Engineer: The target is bacterioferritin: MKGNPELIDRLNYLLAGELTAISQYMVHAEMCEDWGYDRLSENFKKRSITEMHHAERLIERILFLEGTPIVSELNQFCIGSAVPQQVDNDHAMELQTVKDYNEAIVLAGKVLDYATRDVLEAILKDEDRHVDELEDLQDQIEQMSLQIFLSTQN

The starting binder is: NDKYAEDFLELLIKTSKPIVEVIFEDDDDDDDEDKERKAKIALKVIKKLAKFFAKLLKKLIKKQ

Predicted starting complex, target first:
Amino acid sequence: MKGNPELIDRLNYLLAGELTAISQYMVHAEMCEDWGYDRLSENFKKRSITEMHHAERLIERILFLEGTPIVSELNQFCIGSAVPQQVDNDHAMELQTVKDYNEAIVLAGKVLDYATRDVLEAILKDEDRHVDELEDLQDQIEQMSLQIFLSTQN
Amino acid sequence: NDKYAEDFLELLIKTSKPIVEVIFEDDDDDDDEDKERKAKIALKVIKKLAKFFAKLLKKLIKKQ
């Protein structure tokens, strides 16, 4: 099916964000593993795997719309040097992602591609959950203190 | 295809370079042990990304 060119461009913009998120979560997961925070490492790793599924869904949709997936573009990485910075940087990235998906959902509706809108809404639900999870981590660090929180992450 | 092989290499370079740069940021006062640890982390991430990108590109070839 020949898709709307503006929508295809927006899907490729989202894809760059997904590839960035995959990479940033992997870096944070490996850093936490090196520090011995295995539970936190698994938390970031699971989130990275979810973003891999999002990238695959976006590529499948772009191909169905007879677009060309751009898999060679990235946004800037925001790697935290310590756990609170990692969580805060990931939270900021997810907030931007939620905004970007909401804007893409509006565009999909505007161009009358409700099947693409359905794909984007499913991904947005995952991104909302990621925001909630990261805010839970921020709250735990604040309420327990960093050192007590980290002692629970082995 | 040659196009997907070029995309794979380009993606791997575009992810590896910034990841290395960020991990090694402020390494002027790092000792050899710290530099080795940072190199191990960077290699683990690059290896995992390479595996994922290869899998992704296989799916693209198969669907065309």

All structures and outcomes here are computed predictions, untested by experiment.

The first trial puts methionine in place of Asp7 and alanine in place of Pro18, which touch target Val71 and Phe77 respectively. What happens?

Analyst: It scores above the start and becomes the reference. Both contacts persist, while binder Tyr4 and Phe8 pick up target Pro69 and Val71. Methionine may suit nonpolar Val71 better than a charge does, but neither change is isolated.

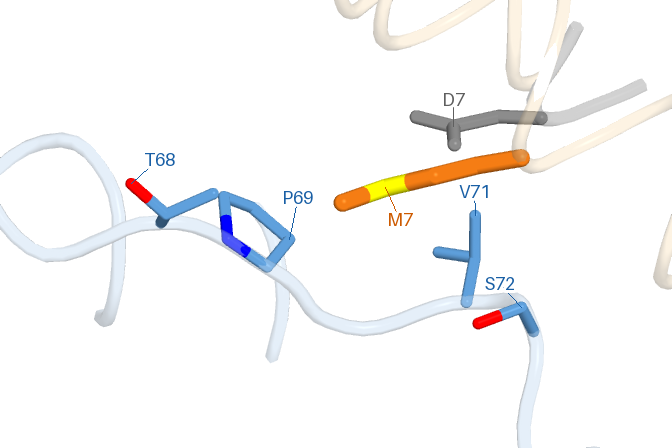
Methionine (orange) in place of Asp7 (gray), with target Pro69, Val71 and Ser72 (blue). Here and below, any dashes link polar atoms that lie close in one sampled model; the text goes by what most predictions agree on, which may be fewer bonds.

Engineer: Next come tyrosine in place of both Glu10 and Val22, and phenylalanine in place of Leu49. On the target, the glutamate meets Ser72, the valine Ile79, and the leucine Ser23 and Met26.

Analyst: A predicted loss. Tyr22 hydrogen-bonds to target Gln76 and the Phe77 backbone, and Phe49 adds target Ile22. However, binder Lys14 loses its hydrogen bond to target Ser72, which may outweigh those additions.

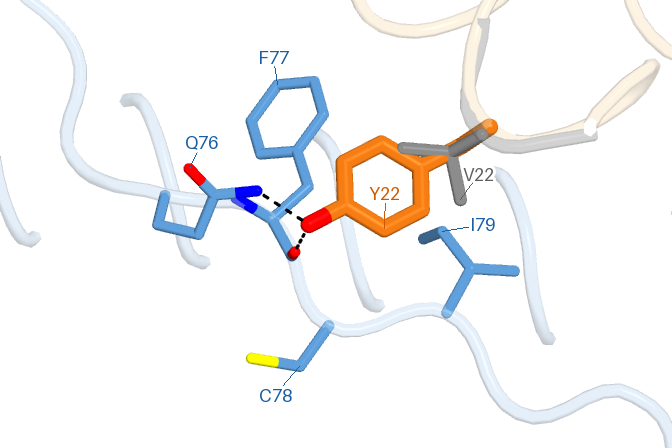
Tyrosine in place of Val22, with target Gln76, Phe77 and Ile79.

Engineer: What about valine in place of Ile19, which lies against target Val27 and Phe77?

Analyst: It scores level, so the reference stays. Valine keeps only Val27, suggesting that this contact with Phe77 is dispensable.

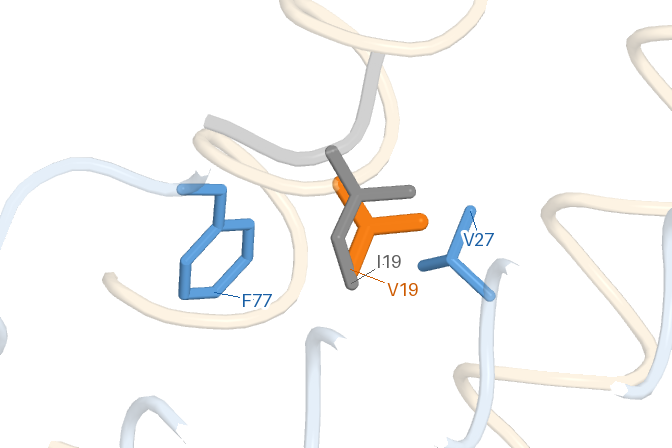
Valine in place of Ile19, with target Val27 and Phe77.

Engineer: And valine in place of Phe52, with phenylalanine in place of Leu56? Phe52 touches target Ile22 and Met52, and Leu56 touches target Ile59.

Analyst: Predicted binding is about the same, and neither is kept. Val52 gives up Ile22, while Phe56 reaches it, along with target Leu19, Ala55 and Glu56. One ring may compensate for the other.

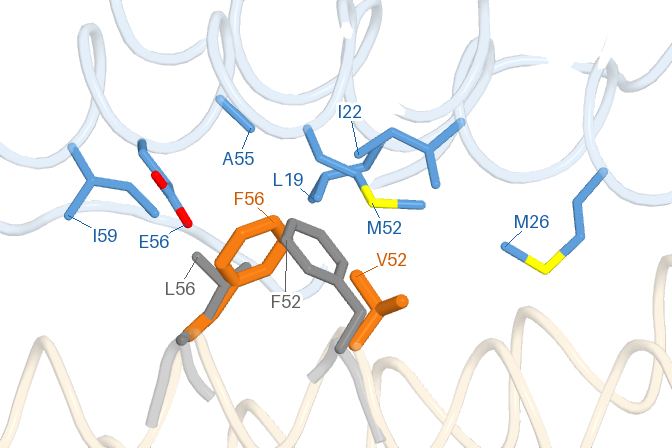
Phenylalanine in place of Leu56 and valine in place of Phe52, with target Ile22, Met52 and Ile59.

Engineer: How does serine fare in place of Thr15, which rests on target Phe77?

Analyst: No real difference is predicted, so threonine stays. Serine only grazes target Leu74 and Phe77, so the missing methyl probably contributes little.

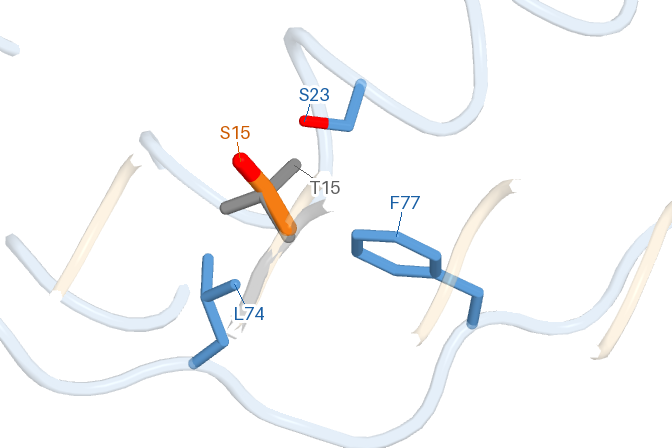
Serine in place of Thr15, with target Leu74 and Phe77.

Engineer: Now leucine in place of Arg37, which salt-bridges target Asp34, and phenylalanine in place of Leu49, beside target Ser23 and Met26.

Analyst: This scores far below the reference. Phe49 again reaches target Ile22, but the bridge disappears, and binder Ile19 and Ile23 leave target Val27. Both designs with Phe49 do worse, so its bulk may disturb the fit, though it never appears alone.

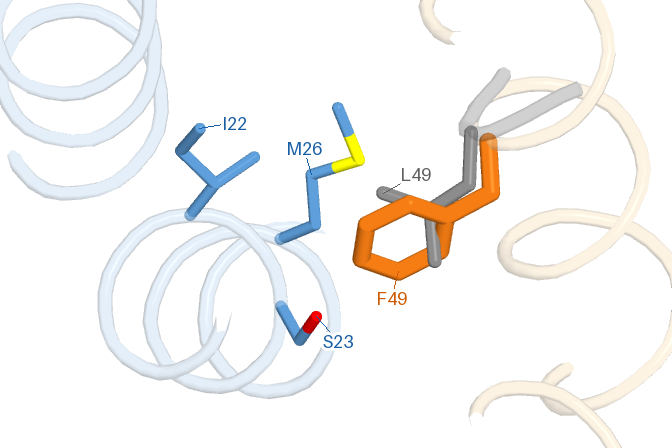
Phenylalanine in place of Leu49, with target Ile22, Ser23 and Met26.

Engineer: What of arginine in place of Glu10, which sits against target Ser72?

Analyst: It is predicted to bind more weakly. Arginine finds no lasting partner, so losing the Ser72 contact may be the cost.

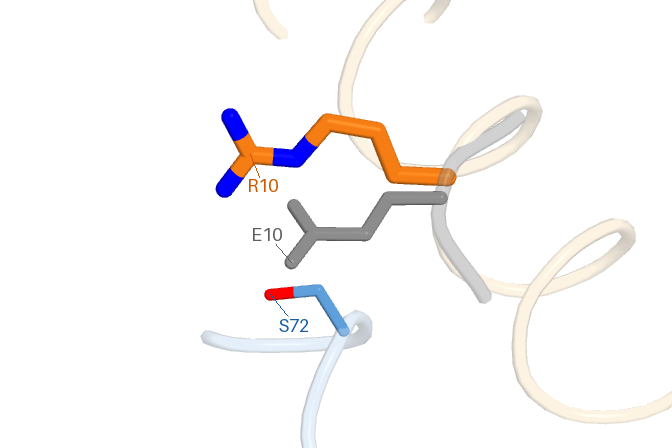
Arginine in place of Glu10, with target Ser72.

Engineer: Take histidine in place of Lys14 and aspartate in place of Lys59. Lys14 bonds to the target's Ser72 backbone and Glu73 side chain, while Lys59 salt-bridges target Glu56 and Glu60.

Analyst: The pair is predicted to weaken binding. Those bonds vanish, His14 leans on target Leu74, and Asp59 lies near Glu56. Lost charge pairing and repulsion between acids are both plausible causes.

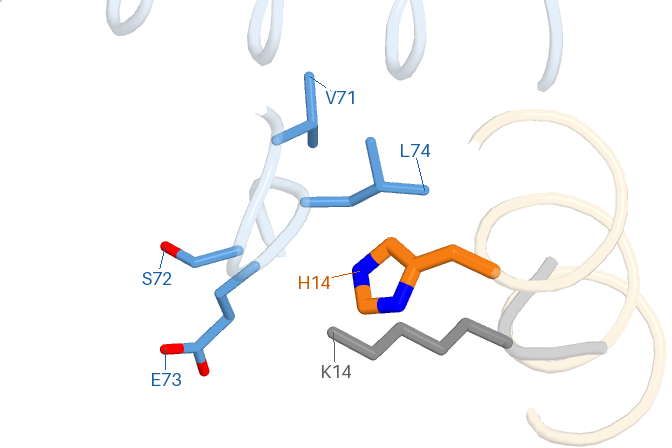
Histidine in place of Lys14, with target Ser72, Glu73 and Leu74.

Engineer: And asparagine in place of Arg37, the partner of target Asp34, plus tryptophan in place of Phe52, over target Ile22 and Met52?

Analyst: It scores about even, leaving the reference unchanged. Asn37 hydrogen-bonds to Asp34, and Trp52 adds target Leu19, Ala55 and a hydrogen bond to Glu56. Each may be tolerated, or their effects may cancel.

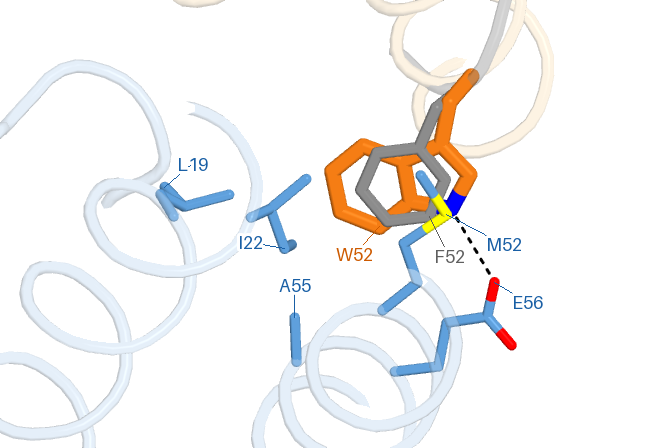
Tryptophan in place of Phe52, with target Leu19, Ile22, Met52 and Glu56.

Engineer: What about glutamine in place of Ala18, which touches target Phe77?

Analyst: A predicted gain, and the new reference. Glutamine hydrogen-bonds to target Gln76 and the backbone of Asn75 and Phe77. Its amide both donates and accepts hydrogen bonds, which probably suits this loop's available backbone groups.

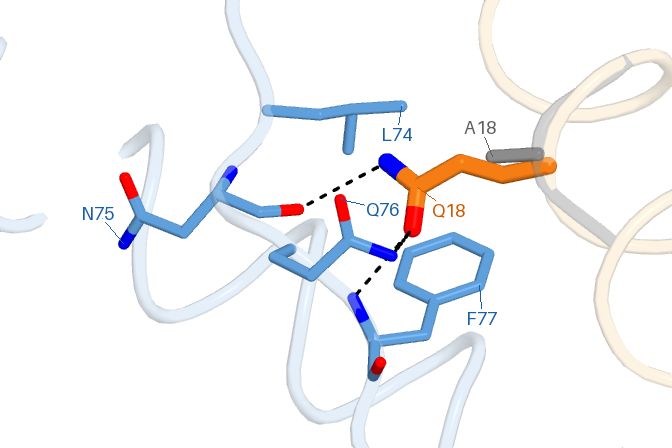
Glutamine in place of Ala18, with target Asn75, Gln76 and Phe77.

Engineer: Next, phenylalanine in place of Arg37 and aspartate in place of Lys59. The arginine pairs with target Asp34, the lysine with Glu56 and Glu60.

Analyst: That is expected to be a weaker binder. Phe37 lies against target Asp34 and Trp35, but the salt bridges are gone and Asp59 again faces Glu56. The ring apparently cannot offset a poorer charge match.

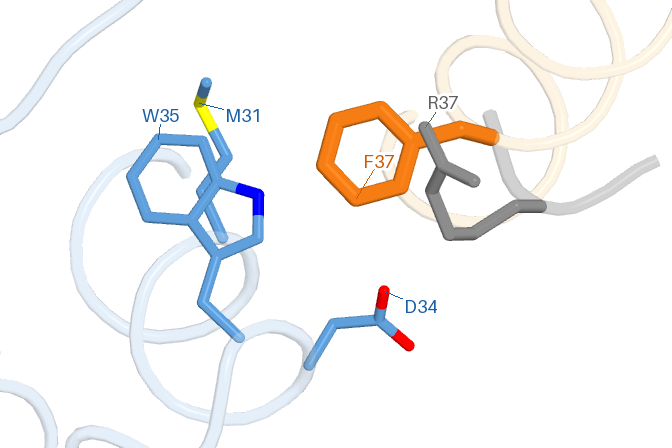
Phenylalanine in place of Arg37, with target Asp34 and Trp35.

Engineer: Consider leucine in place of Lys3, alanine in place of Ile19 and tyrosine in place of Phe53. Ile19 contacts target Phe77, while the others just brush target Thr68 and Leu19.

Analyst: Predicted binding holds steady, and none is kept. All three new side chains only skim the target, suggesting that these positions are peripheral.

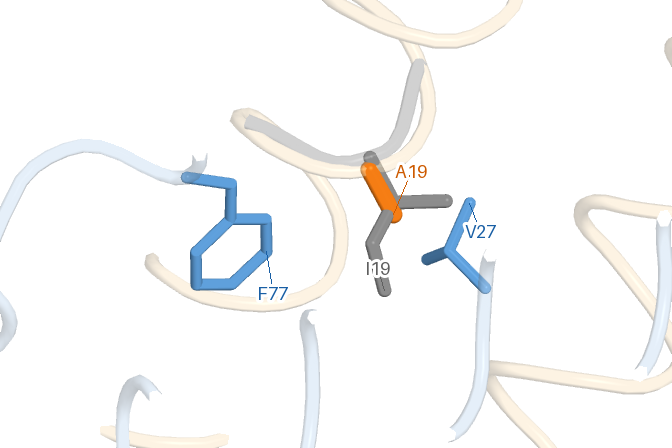
Alanine in place of Ile19, with target Val27 and Phe77.

Engineer: Then alanine in place of Ile41 and glutamate in place of Lys44? Both originals touch target Glu30, and the isoleucine also covers Met31 and Asp34.

Analyst: It scores below the reference. Ala41 hardly reaches Glu30, while Glu44 stays against it. Reduced packing, neighbouring acids or both could be responsible.

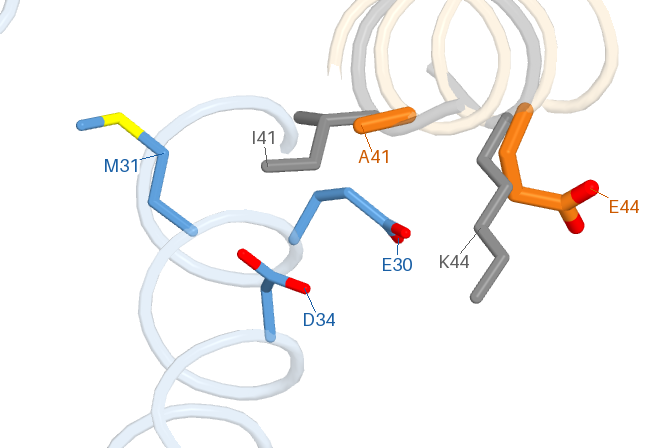
Alanine in place of Ile41 and glutamate in place of Lys44, with target Glu30, Met31 and Asp34.

Engineer: Now serine in place of Thr15, on target Phe77, with leucine in place of Lys63, on the target's Leu63.

Analyst: This is predicted to bind more tightly, and both changes enter the reference. The new leucine meets target Glu60 and Leu63, and binder Lys59 settles against target Glu56 and Glu60. Ser15 makes scant contact and is neutral alone in the earlier trial, so nonpolar packing by the leucine is the likelier cause.

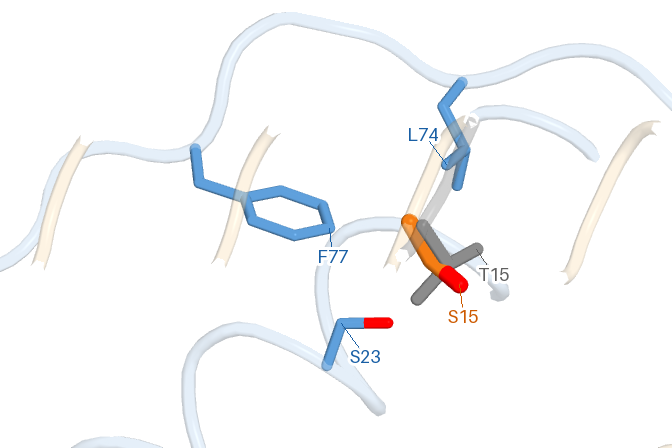
Serine in place of Thr15, with target Ser23, Leu74 and Phe77.

Engineer: What about isoleucine in place of Leu11, glutamate in place of Gln18 and asparagine in place of Val45? On the target, the leucine touches Leu19, Val71 and Leu74, the glutamine Asn75 through Phe77, and the valine Met26, Val27 and Glu30.

Analyst: A large predicted loss. The binder cannot be placed reliably, so contacts offer no explanation. Possibly asparagine is too polar for its site, glutamate cannot donate the needed hydrogen bonds, or isoleucine's branching fits poorly.

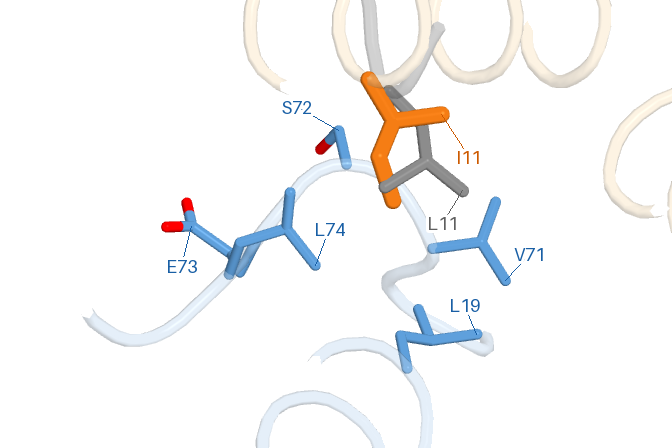
Isoleucine in place of Leu11, with target Leu19, Val71 and Leu74.

Engineer: And methionine in place of Lys14, bonded to target Ser72 and Glu73, with phenylalanine in place of binder Leu63, against target Glu60 and Leu63?

Analyst: Weaker binding is predicted. Phe63 keeps the same partners, whereas Met14 touches Ser72 without the hydrogen bond or salt bridge. Their loss may explain it, although the changes are not separated.

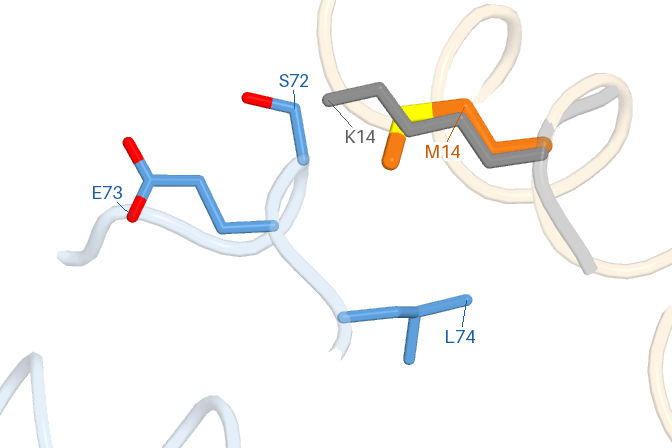
Methionine in place of Lys14, with target Ser72 and Glu73.

Engineer: How about glutamine in place of Leu56, which rests on target Ile59?

Analyst: It scores below the reference. Glutamine leaves Ile59 and hydrogen-bonds to target Glu56, while binder Lys59 and Leu63 lose some packing. The new bond seemingly cannot replace that close fit.

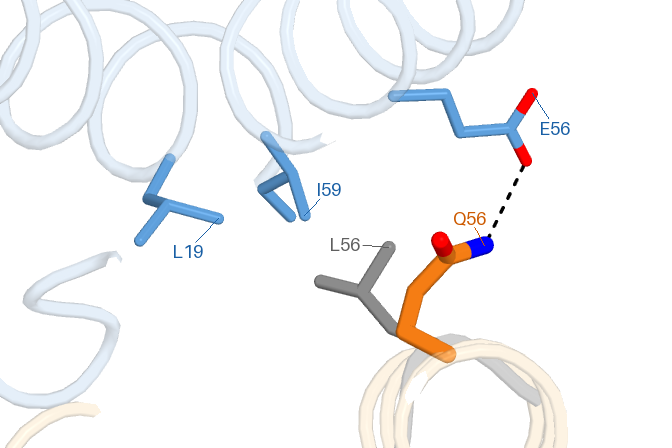
Glutamine in place of Leu56, with target Glu56 and Ile59.

Engineer: Take isoleucine in place of both Phe8 and Leu60, and valine in place of Ile19. Phe8 now has no consistent partner, Leu60 touches target Ile59, Pro69 and Val71, and Ile19 meets target Phe77.

Analyst: Together they are predicted to strengthen binding, and all are kept. Ile8 gains Val71, Ile60 retains Ile59 and Val71, and Val19 makes little contact. Given valine's earlier neutral result, the isoleucines may improve the fit around Val71, but neither is isolated.

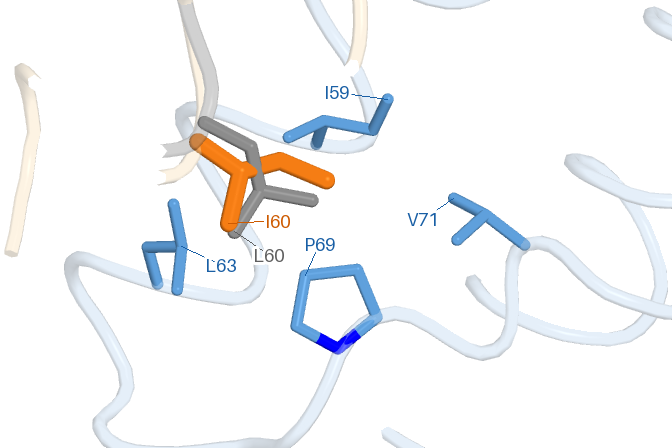
Isoleucine in place of Leu60, with target Ile59, Pro69 and Val71.

Engineer: Which design is best overall?

Analyst: That one, which scores far above the start and has a confidently predicted interface: NDKYAEMILELLIKSSKQVVEVIFEDDDDDDDEDKERKAKIALKVIKKLAKFFAKLLKKIIKLQ

It carries Met7, Ile8, Ser15, Gln18, Val19, Ile60 and Leu63.

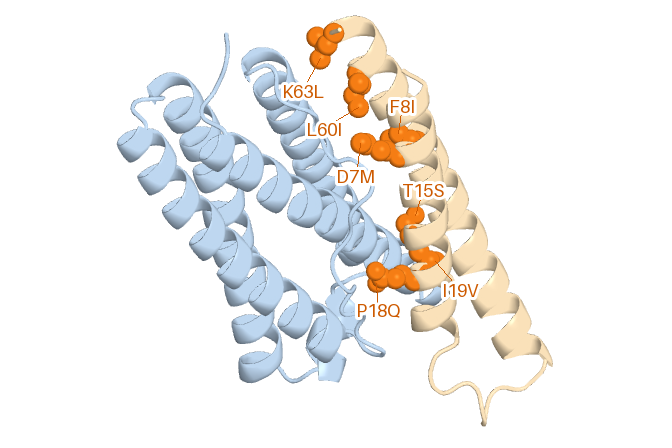
The final complex, with the target pale blue, the binder pale orange and side chains differing from the start as orange spheres.

Engineer: What does this target want from a binder?

Analyst: Along the target's loop, the predictions favor nonpolar side chains at binder positions 7, 8, 11 and 60, gathered around Val71. They also favor glutamine at 18 for backbone hydrogen bonds, lysine at 14 for target Ser72 and Glu73, and glutamate over arginine at 10.

Against the target's helices, they favor nonpolar packing from binder positions 41, 45, 49, 52, 56 and 63, with Lys59 and a hydrogen-bond donor at 37 facing the acids. Binder positions 15 and 19 tolerate smaller residues.

They disfavor glutamine at 56. Less certainly, because the evidence comes from combined changes, they disfavor acids at 18, 44 and 59, nonpolar residues at 37, asparagine at 45 and phenylalanine at 49.